Side-chain changes in a nanobody against a cupin barrel protein

The target, a Cupin 2 conserved barrel domain-containing protein from the Closterium peracerosum-strigosum-littorale complex: MCFTERPVVQKINKLYQENFGFGGLVHVTLSGAVHHGNKGVEVWLQTFAPGYATNVRSQEQDTVVVVLRGEGALRFRPNHTDHVSPAPFESTPFRANSTVIIPRNTVHQLVNSSKKRLQFLHIFGKPPIRFREFASWEEAQGKKVFPGPFDRKCLPGSFFGGHRASPSQDM

The starting nanobody: DVQLQESGGGLVQAGGSLRLSCAASGSTLSFSGIGWWRQAPGKEREFVARINDNGGTYLADSVKGRFTISIDSAENTLALQMNRLKPEDTAVYYCFARSVNEYWGQGTQVTVSS

A model of the two together, with the target as the first chain:
């Protein structure tokens, strides 16, 4: 059984770690609706290798990113104008000890253009997280994405998460 | 210095099948998505299919149910299986990978005859 109704303390390095992006994204769900029954807040710990960037996406939840290590940039669609800007996106750099505030439904991309690992917390309201993904910055509407593999199904007696990933040693 | 190399294009009759492959080479690379776009003569490139960093697959409505995108983990290659091909599928097909930069292959021609 995945979740109980009582408070718990977890060691992050014992949580299931998933590797995506052909090795460029390391993901750990610290708290979420599927893993912990948390219906108010979801929290991810993510590490981006040098050169990794998310897909262009939006989510229906407000998002706060807390940058723990390294540096990167937030790219986002400017000013509610889908096509009048001369650039397809604006870019704002960030580094450790920063917060990145992403209002709901903002089309954005998080990037690590540095030579170092970038590590941060993603904090979302009201899981499950409902994404739209965009094939290009010019696409007016993204395609809805059902909660992805980050929200793994909790299965009784099943050990779907703990067998496949390396330890979270680079956190 | 990422290079994407497509293969598997060619001429096929309507209703037939074709399998495209894409191999990535270069230095250490991290992609949030890898997939296929196509460009018919006189038209702009259009999205065909993508595999995202979360393992999800996405296809354009015009190819849904006919095309399948996958990764051959043994070969570290991206594949596009194209079934029930139509003349409207005639285009140059480009492999595409997204990281901080966007990388494109040189393209492979697919021609579907009546």
């Amino acid at each position: 059984m995945c979740f109980t109704e009582r408070p718990v303390v977890q060691k992050i390095n014992k949580l299931y770690q998933e590797n995506f992006g052909f090795g460029g994204l390391v993901h750990v769900t610290l708290s979420g609706a599927v893993h912990h029954g948390n219906k108010g807040v979801e929290v991810w710990l993510q590490t981006f290798a040098p050169g990794y960037a998310t897909n262009v996406r939006s989510q229906e939840q407000d998002t706060v990113v807390v940058v723990l290590r390294g540096e990167g940039a937030l790219r986002f669609r400017p000013n509610h104008t889908d096509h009048v800007s001369p650039a397809p996106f604006e870019s704002t750099p960030f580094r450790a000890n920063s917060t990145v505030i992403i209002p709901r439904n903002t089309v954005h991309q998080l990037v690590n253009s540095s030579k170092k690992r970038l590590q941060f917390l993603h904090i979302f309201g009201k899981p499950p997280i409902r994404f739209r993904e965009f094939a290009s910055w010019e696409e007016a509407q993204g395609k809805k994405v059902f909660p992805g593999p980050f929200d793994r199904k909790c299965l009784p007696g099943s050990f779907f998460g703990g067998h496949r990933a390396s330890p979270s040693q680079d956190m | 210095d990422v290079q994407l190399q497509e293969s598997g294009g060619g001429l096929v009759q309507a209703g037939g099948s074709l399998r495209l492959s894409c191999a990535a080479s270069g230095s250490t690379l991290s992609f949030s998505g890898i997939g296929w776009w196509r460009q018919a003569p006189g038209k702009e490139r259009e999205f065909v299919a993508r595999i995202n960093d979360n393992g999800g697959t996405y296809l354009a409505d015009s190819v849904k149910g006919r095309f399948t995108i996958s990764i051959d983990s043994a070969e570290n290659t991206l594949a596009l299986q194209m079934n029930r091909l139509k003349p409207e599928d005639t285009a140059v097909y480009y492999c595409f990978a997204r990281s901080v930069n966007e990388y494109w292959g040189q393209g492979t021609q697919v021609t579907v005859s009546s």

Numbering runs sequentially along each chain, not by an antibody scheme. Every structure and every effect on binding here is computed, and none is measured.

The site spans loops and strands. In the binder's CDR1, Phe31 lies against target Phe22, while Ser32 nestles into the target loop from Tyr52 to Asn55. In CDR2, Arg50 forms a salt bridge with target Glu133 and Tyr58 rests on target Val145. In CDR3, Arg98 reaches target Asn55 and Ala135, and Val100 sits against target Gly51. Framework residues Trp37 and Phe47 cover target Ala135.

Round 1 changes binder Phe31 to Asp and Arg98 to Glu. The prediction, in summary, is a large setback. Phe31 loses the ring that meets target Phe22, and Arg98, a hydrogen-bond donor to target Asn55 and the Ala135 backbone, becomes an acid. Either could be costly, but the variant has no reliable placement, so its contacts are unknown.

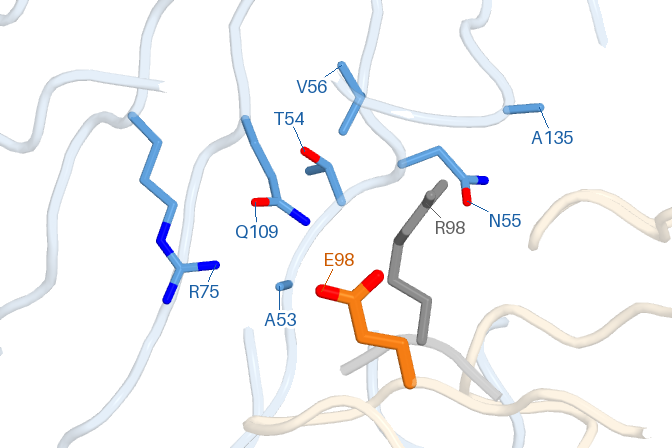
Arg98 to Glu, overlaid on the earlier pose near target Asn55 and Ala135, with the old side chain gray, the new one orange and target residues blue. Throughout, dashed lines are the polar contacts of just the one model drawn; the description keeps to bonds found in a majority of the models.

Round 2 changes Ser30 to Thr, Phe31 to His, Tyr58 to Asp and Leu59 to Val. This binder is predicted to underperform the starting design by far, and its pose is uncertain. Histidine and aspartate are plausibly too polar for target Phe22 and Val145, the hydrophobic partners of the original rings.

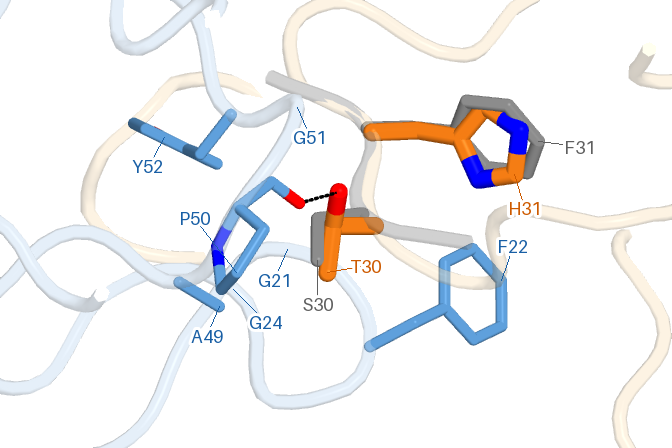
Ser30 to Thr and Phe31 to His, beside target Gly21, Phe22 and Tyr52.

Round 3 changes Leu29 to Val, Ser30 to Thr, Asp53 to Ser and Val100 to Phe. Together they sharply lower predicted affinity. Serine may not reproduce the hydrogen bond from Asp53 to target Tyr52, and a ring may crowd the spot where Val100 meets target Gly51 and Ser113. No dependable structure is available to check either idea.

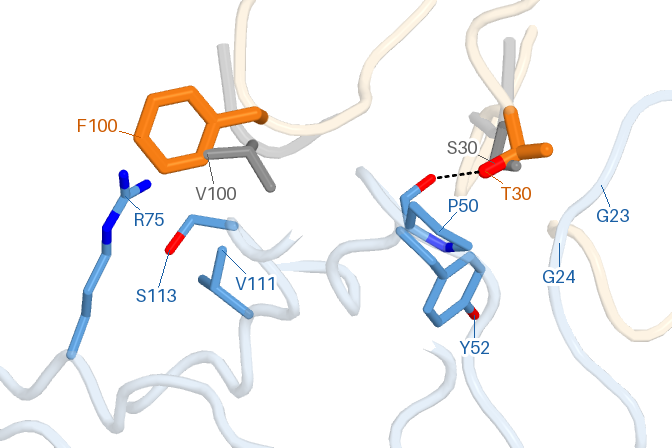
Val100 to Phe and Ser30 to Thr, with target Tyr52, Arg75 and Ser113.

Round 4 changes Leu29 to Phe, Ser30 to Val, Ser32 to Phe and Ser99 to Thr. Swapping these in is expected to leave a much weaker binder. The pose is unresolved, but Ser32 is a natural suspect: it hydrogen-bonds to the backbone of target Ala53 and Asn55, and phenylalanine adds bulk while removing the hydroxyl.

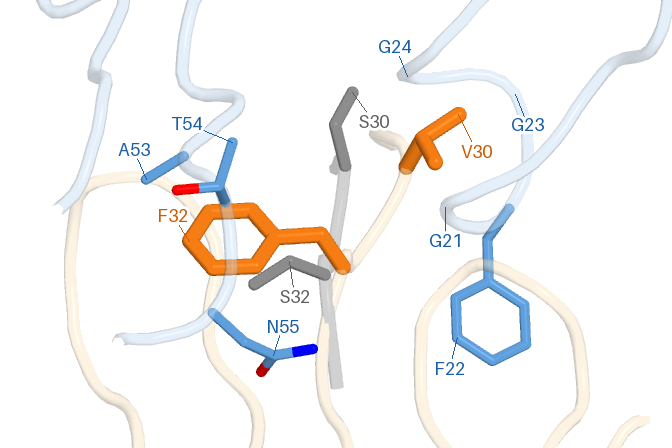
Ser32 to Phe and Ser30 to Val, overlaid on the earlier pose near target Phe22, Ala53 and Asn55.

Round 5 changes Arg50 to Tyr, Gly55 to Leu, Arg98 to Tyr and Ser99 to Thr. The modelled grip loosens greatly, and the binder finds no clear seat. Tyrosine cannot replace the salt bridge from Arg50 to target Glu133, which may explain part of the loss. Binder Gly55 has no lasting target contact to give up.

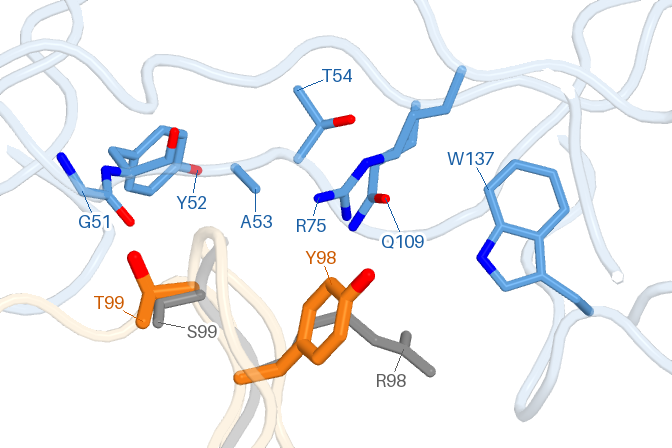
Arg98 to Tyr and Ser99 to Thr, overlaid on the earlier pose near target Gly51, Ala53 and Gln109.

Round 6 changes Asp53 to Glu, Leu59 to Ser, Arg98 to Tyr and Ser99 to Glu. The predicted bond with the target is far weaker than in the starting design. Lengthening Asp53 may spoil its fit against target Phe20 and Tyr52, and glutamate brings charge where Ser99 only grazes target Gly51, Ala53 and Gln109. The new contacts cannot be assigned.

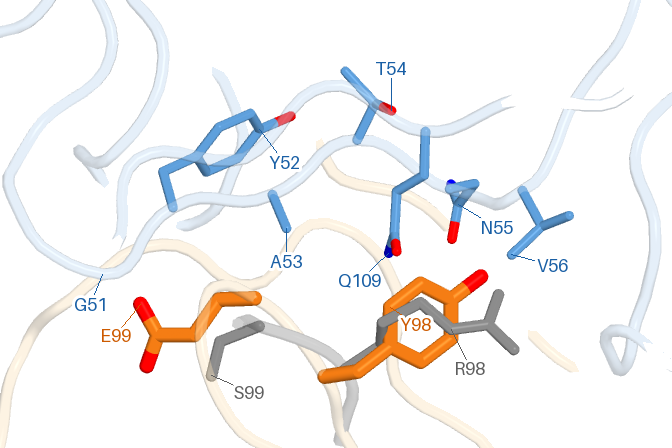
Arg98 to Tyr and Ser99 to Glu, overlaid on the earlier pose near target Ala53, Asn55 and Gln109.

Round 7 changes Ser30 to Tyr, Phe31 to Leu, Asn52 to Gln and Arg98 to Gly. The computed verdict is a major setback, with no trustworthy pose. Binder Asn52 bridges target Asn55 and Glu133 through hydrogen bonds that a longer amide might misalign. Losing the ring against target Phe22, or adding one beside target Tyr52, could matter as much.

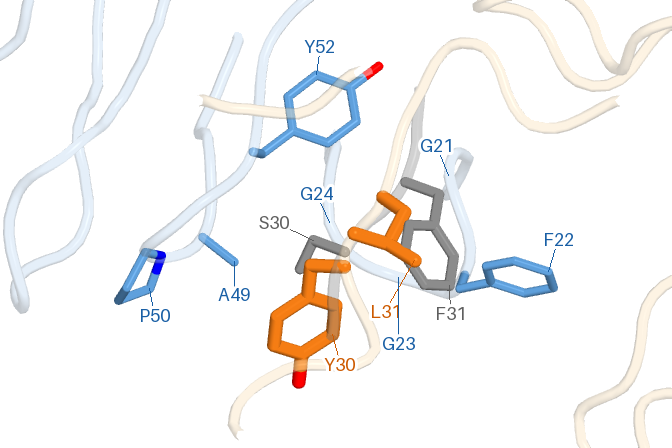
Ser30 to Tyr and Phe31 to Leu, beside target Phe22, Pro50 and Tyr52.

Round 8 changes Arg50 to Asp and Arg98 to Val. This binder is predicted to fall far short of the starting design and cannot be placed reliably. In the original pose, Asp50 would face target Glu133, probably turning attraction into repulsion. Valine also lacks the hydrogen-bonding groups of Arg98.

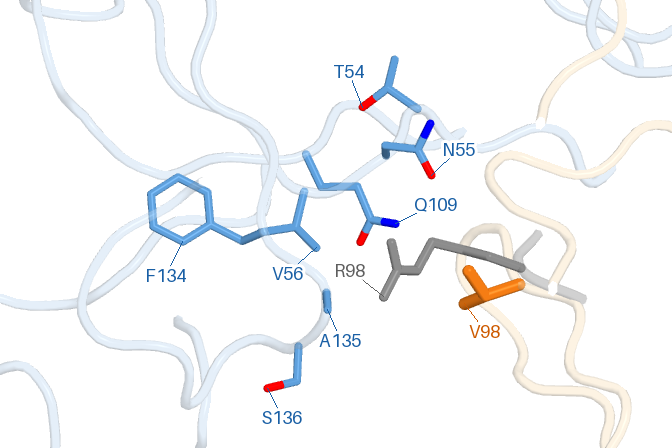
Arg98 to Val, overlaid on the earlier pose near target Asn55, Phe134 and Ala135.

Round 9 changes Thr28 to Ser, Ser30 to Ala, Ser99 to Gly and Glu102 to Arg. The effect is a steep drop in predicted affinity, and the pose becomes uncertain. The old contacts explain little: Ser30 leans on target Tyr52, Ser99 only brushes the surface, and the other two make no consistent contact.

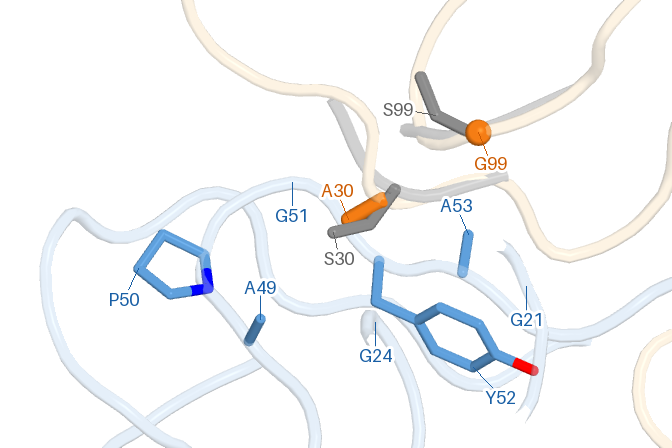
Ser30 to Ala and Ser99 to Gly, with target Gly51, Tyr52 and Ala53.

Round 10 changes Arg98 to Ser and Val100 to Glu. The pair is expected to leave a far weaker binder, for which no convincing pose emerges. Val100 hydrogen-bonds through its backbone to target Gly51 and Arg75, and a long, charged side chain may disturb that close approach. Serine is probably too short to reach the partners of Arg98.

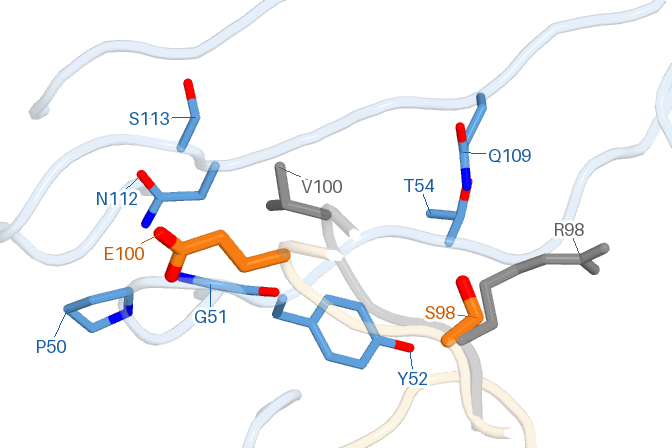
Val100 to Glu and Arg98 to Ser, overlaid on the earlier pose near target Gly51, Gln109 and Ser113.

Round 11 changes Ser30 to Ala and Gly33 to Ser. The predicted grip tightens. Where Gly33 only skims target Asn55, Ser33 hydrogen-bonds to it, although Ser32 gives up its backbone-mediated bonds with that residue. Position 30 shifts its packing from target Tyr52 to Gly51. The added hydroxyl is a plausible source of the gain, but neither change is tested alone. Both carry forward into the best design so far.

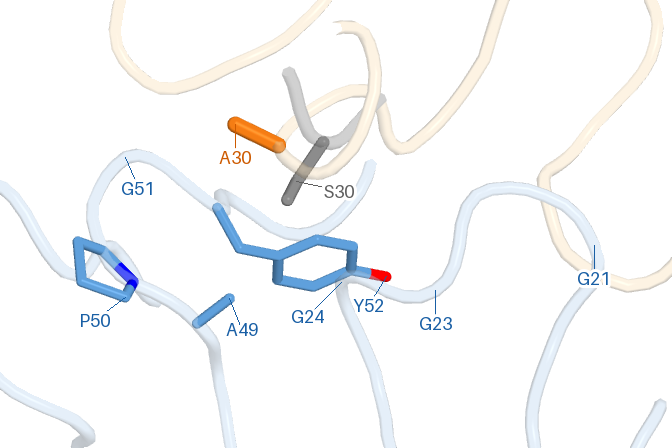
Ser30 to Ala, beside target Pro50, Gly51 and Tyr52.

Round 12 changes Ser32 to His, Ser33 to Leu, Ile51 to Asn and Arg98 to Asn. The modelled bond is much weaker than in the best design so far, and the placement is unreliable. Both serines hydrogen-bond to target Asn55, and larger residues probably fit that loop poorly. Ile51 hardly reaches target Phe22, but a polar replacement might unsettle the nanobody's own core.

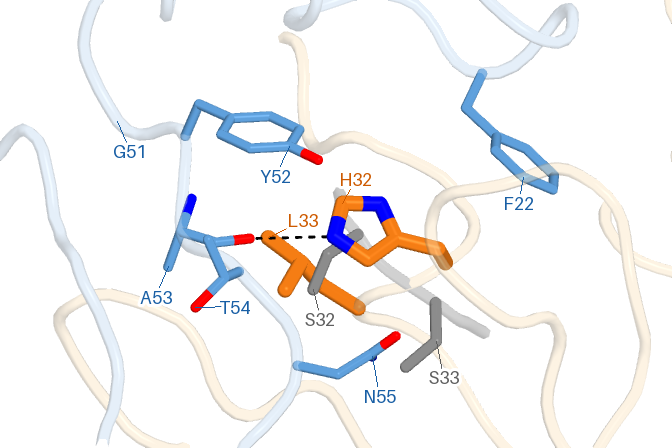
Ser32 to His and Ser33 to Leu, with target Tyr52, Thr54 and Asn55.

Round 13 changes Thr28 to Ile, Leu29 to Ala, Tyr58 to Asn and Val100 to His. In sum, the prediction is a severe setback. Leu29 by now lies against target Gly23, with a backbone bond to target Gly24. Shrinking it and Tyr58 may strip away packing, while histidine may crowd target Gly51. Without a settled pose, these remain guesses.

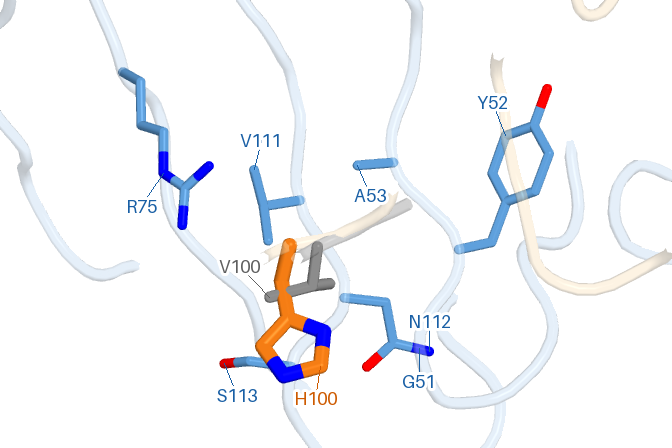
Val100 to His, near target Gly51, Arg75 and Ser113.

Round 14 changes Arg50 to Lys, Gly56 to Lys, Tyr58 to Phe and Val100 to Ala. This binder is predicted to outbind the best design so far. Lys50 keeps the salt bridge to target Glu133, and Lys56 reaches target Val145, where glycine offers no stable contact. Phe58 extends its packing from target Val145 to Glu133 and Lys143. Ala100 lets go of target Ser113 but retains its backbone bonds. Broader nonpolar contact around target Val145 may underlie the gain. All four changes carry forward.

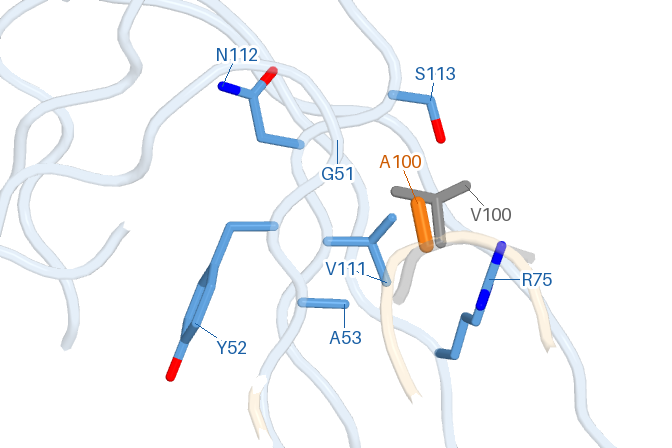
Val100 to Ala, near target Gly51, Arg75 and Ser113.

Round 15 changes Ser32 to Leu and Phe58 to Trp. These cut predicted affinity heavily and leave the pose undetermined. Leucine cannot supply the side-chain hydrogen bonds that Ser32 makes to target Ala53 and Asn55, which fits the earlier losses involving bulky residues here. Tryptophan may also be too large for the patch under Phe58.

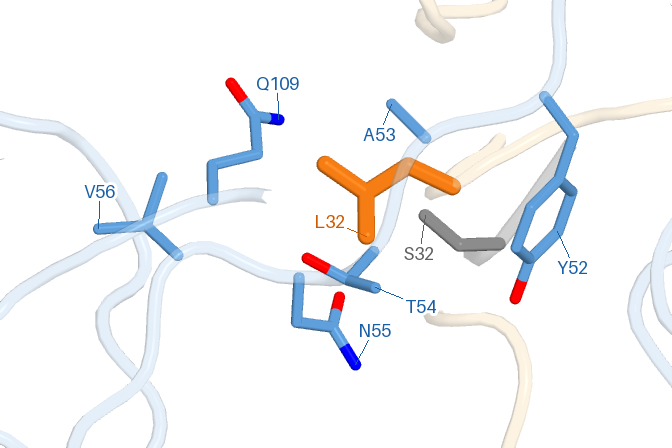
Ser32 to Leu, beside target Tyr52, Ala53, Thr54 and Asn55.

Round 16 changes Asn52 to Ser, Asn54 to Gly, Arg98 to Gln and Asn101 to Asp. Swapping these in is expected to give a stronger binder. Locally, contacts thin out. Ser52 bonds to target Glu133 but no longer to target Asn55, Gly54 only grazes target Phe20, Gln98 loses the bond to target Ala135, and position 101 still has no regular partner.

Elsewhere, Phe31 and Ser32 regain backbone hydrogen bonds to target Gly21 and Asn55 respectively, and Lys50 packs against target Glu133. Smaller side chains may let these neighbours settle closer. Arg98 is evidently replaceable in this setting, so its removal need not explain the earlier losses. All four changes carry forward.

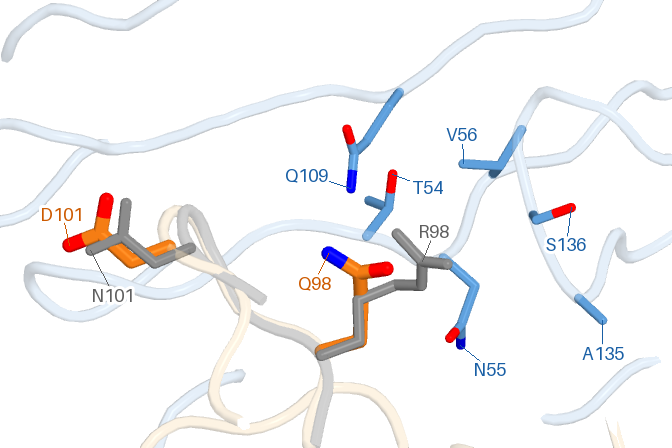
Arg98 to Gln and Asn101 to Asp, with target Asn55, Gln109 and Ala135.

Round 17 changes Leu29 to Phe, Gly54 to Lys, Phe58 to Tyr and Ala100 to Leu. The computed grip loosens drastically relative to the best design so far, and no firm pose remains. Every change adds bulk, which may obstruct Ala100's approach to target Gly51 or crowd target Phe20 and Pro149 near binder position 54. Tyr58 is a less likely cause, since earlier designs accommodate it.

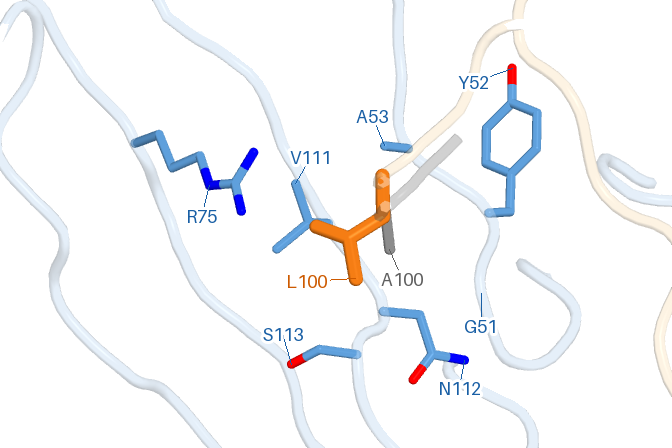
Ala100 to Leu, near target Gly51, Arg75 and Val111.

The best design overall comes from round 16 and includes the changes from rounds 11 and 14. It has a confidently modelled interface and is predicted to bind far better than the start.

Its sequence: DVQLQESGGGLVQAGGSLRLSCAASGSTLAFSSIGWWRQAPGKEREFVAKISDGGKTFLADSVKGRFTISIDSAENTLALQMNRLKPEDTAVYYCFAQSADEYWGQGTQVTVSS

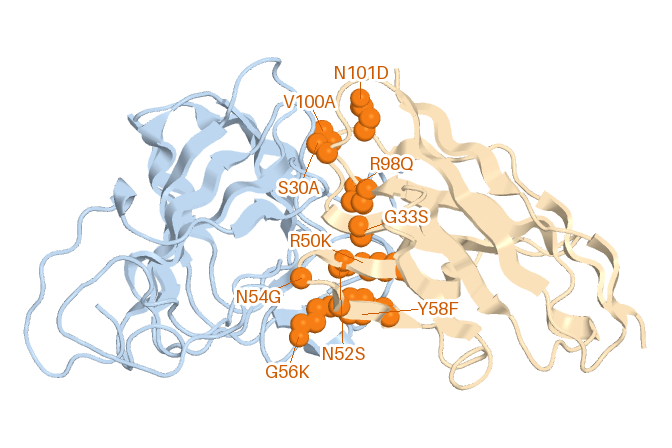
The whole final complex, with the target pale blue, the binder pale orange and side chains that differ from the start as orange spheres.

The predictions favor small residues against the target loop from Gly51 to Asn55. Binder Ser32 and Ser33 supply hydrogen bonds, Ala30 rests on target Tyr52, and Ala100 presents its backbone to target Gly51 and Arg75. They favor phenylalanine at binder position 31, which joins Ile34 on target Phe22, and at 58, which joins Lys56 on target Val145. Target Glu133 is suited by a positive charge at binder position 50 and a short hydrogen-bonding residue at 52. Binder Asp53 stays against target Phe20 and Tyr52, and framework Trp37 and Phe47 stay over target Ala135.

The predictions disfavor designs with bulk at binder position 32, anything larger than valine at 100, small polar residues at 58, or the loss of Phe31 or the positive charge at 50. Because every round combines changes, these preferences are inferred from groups. They point toward compact side chains that let the backbones meet, with added packing on the target's exposed hydrophobic residues.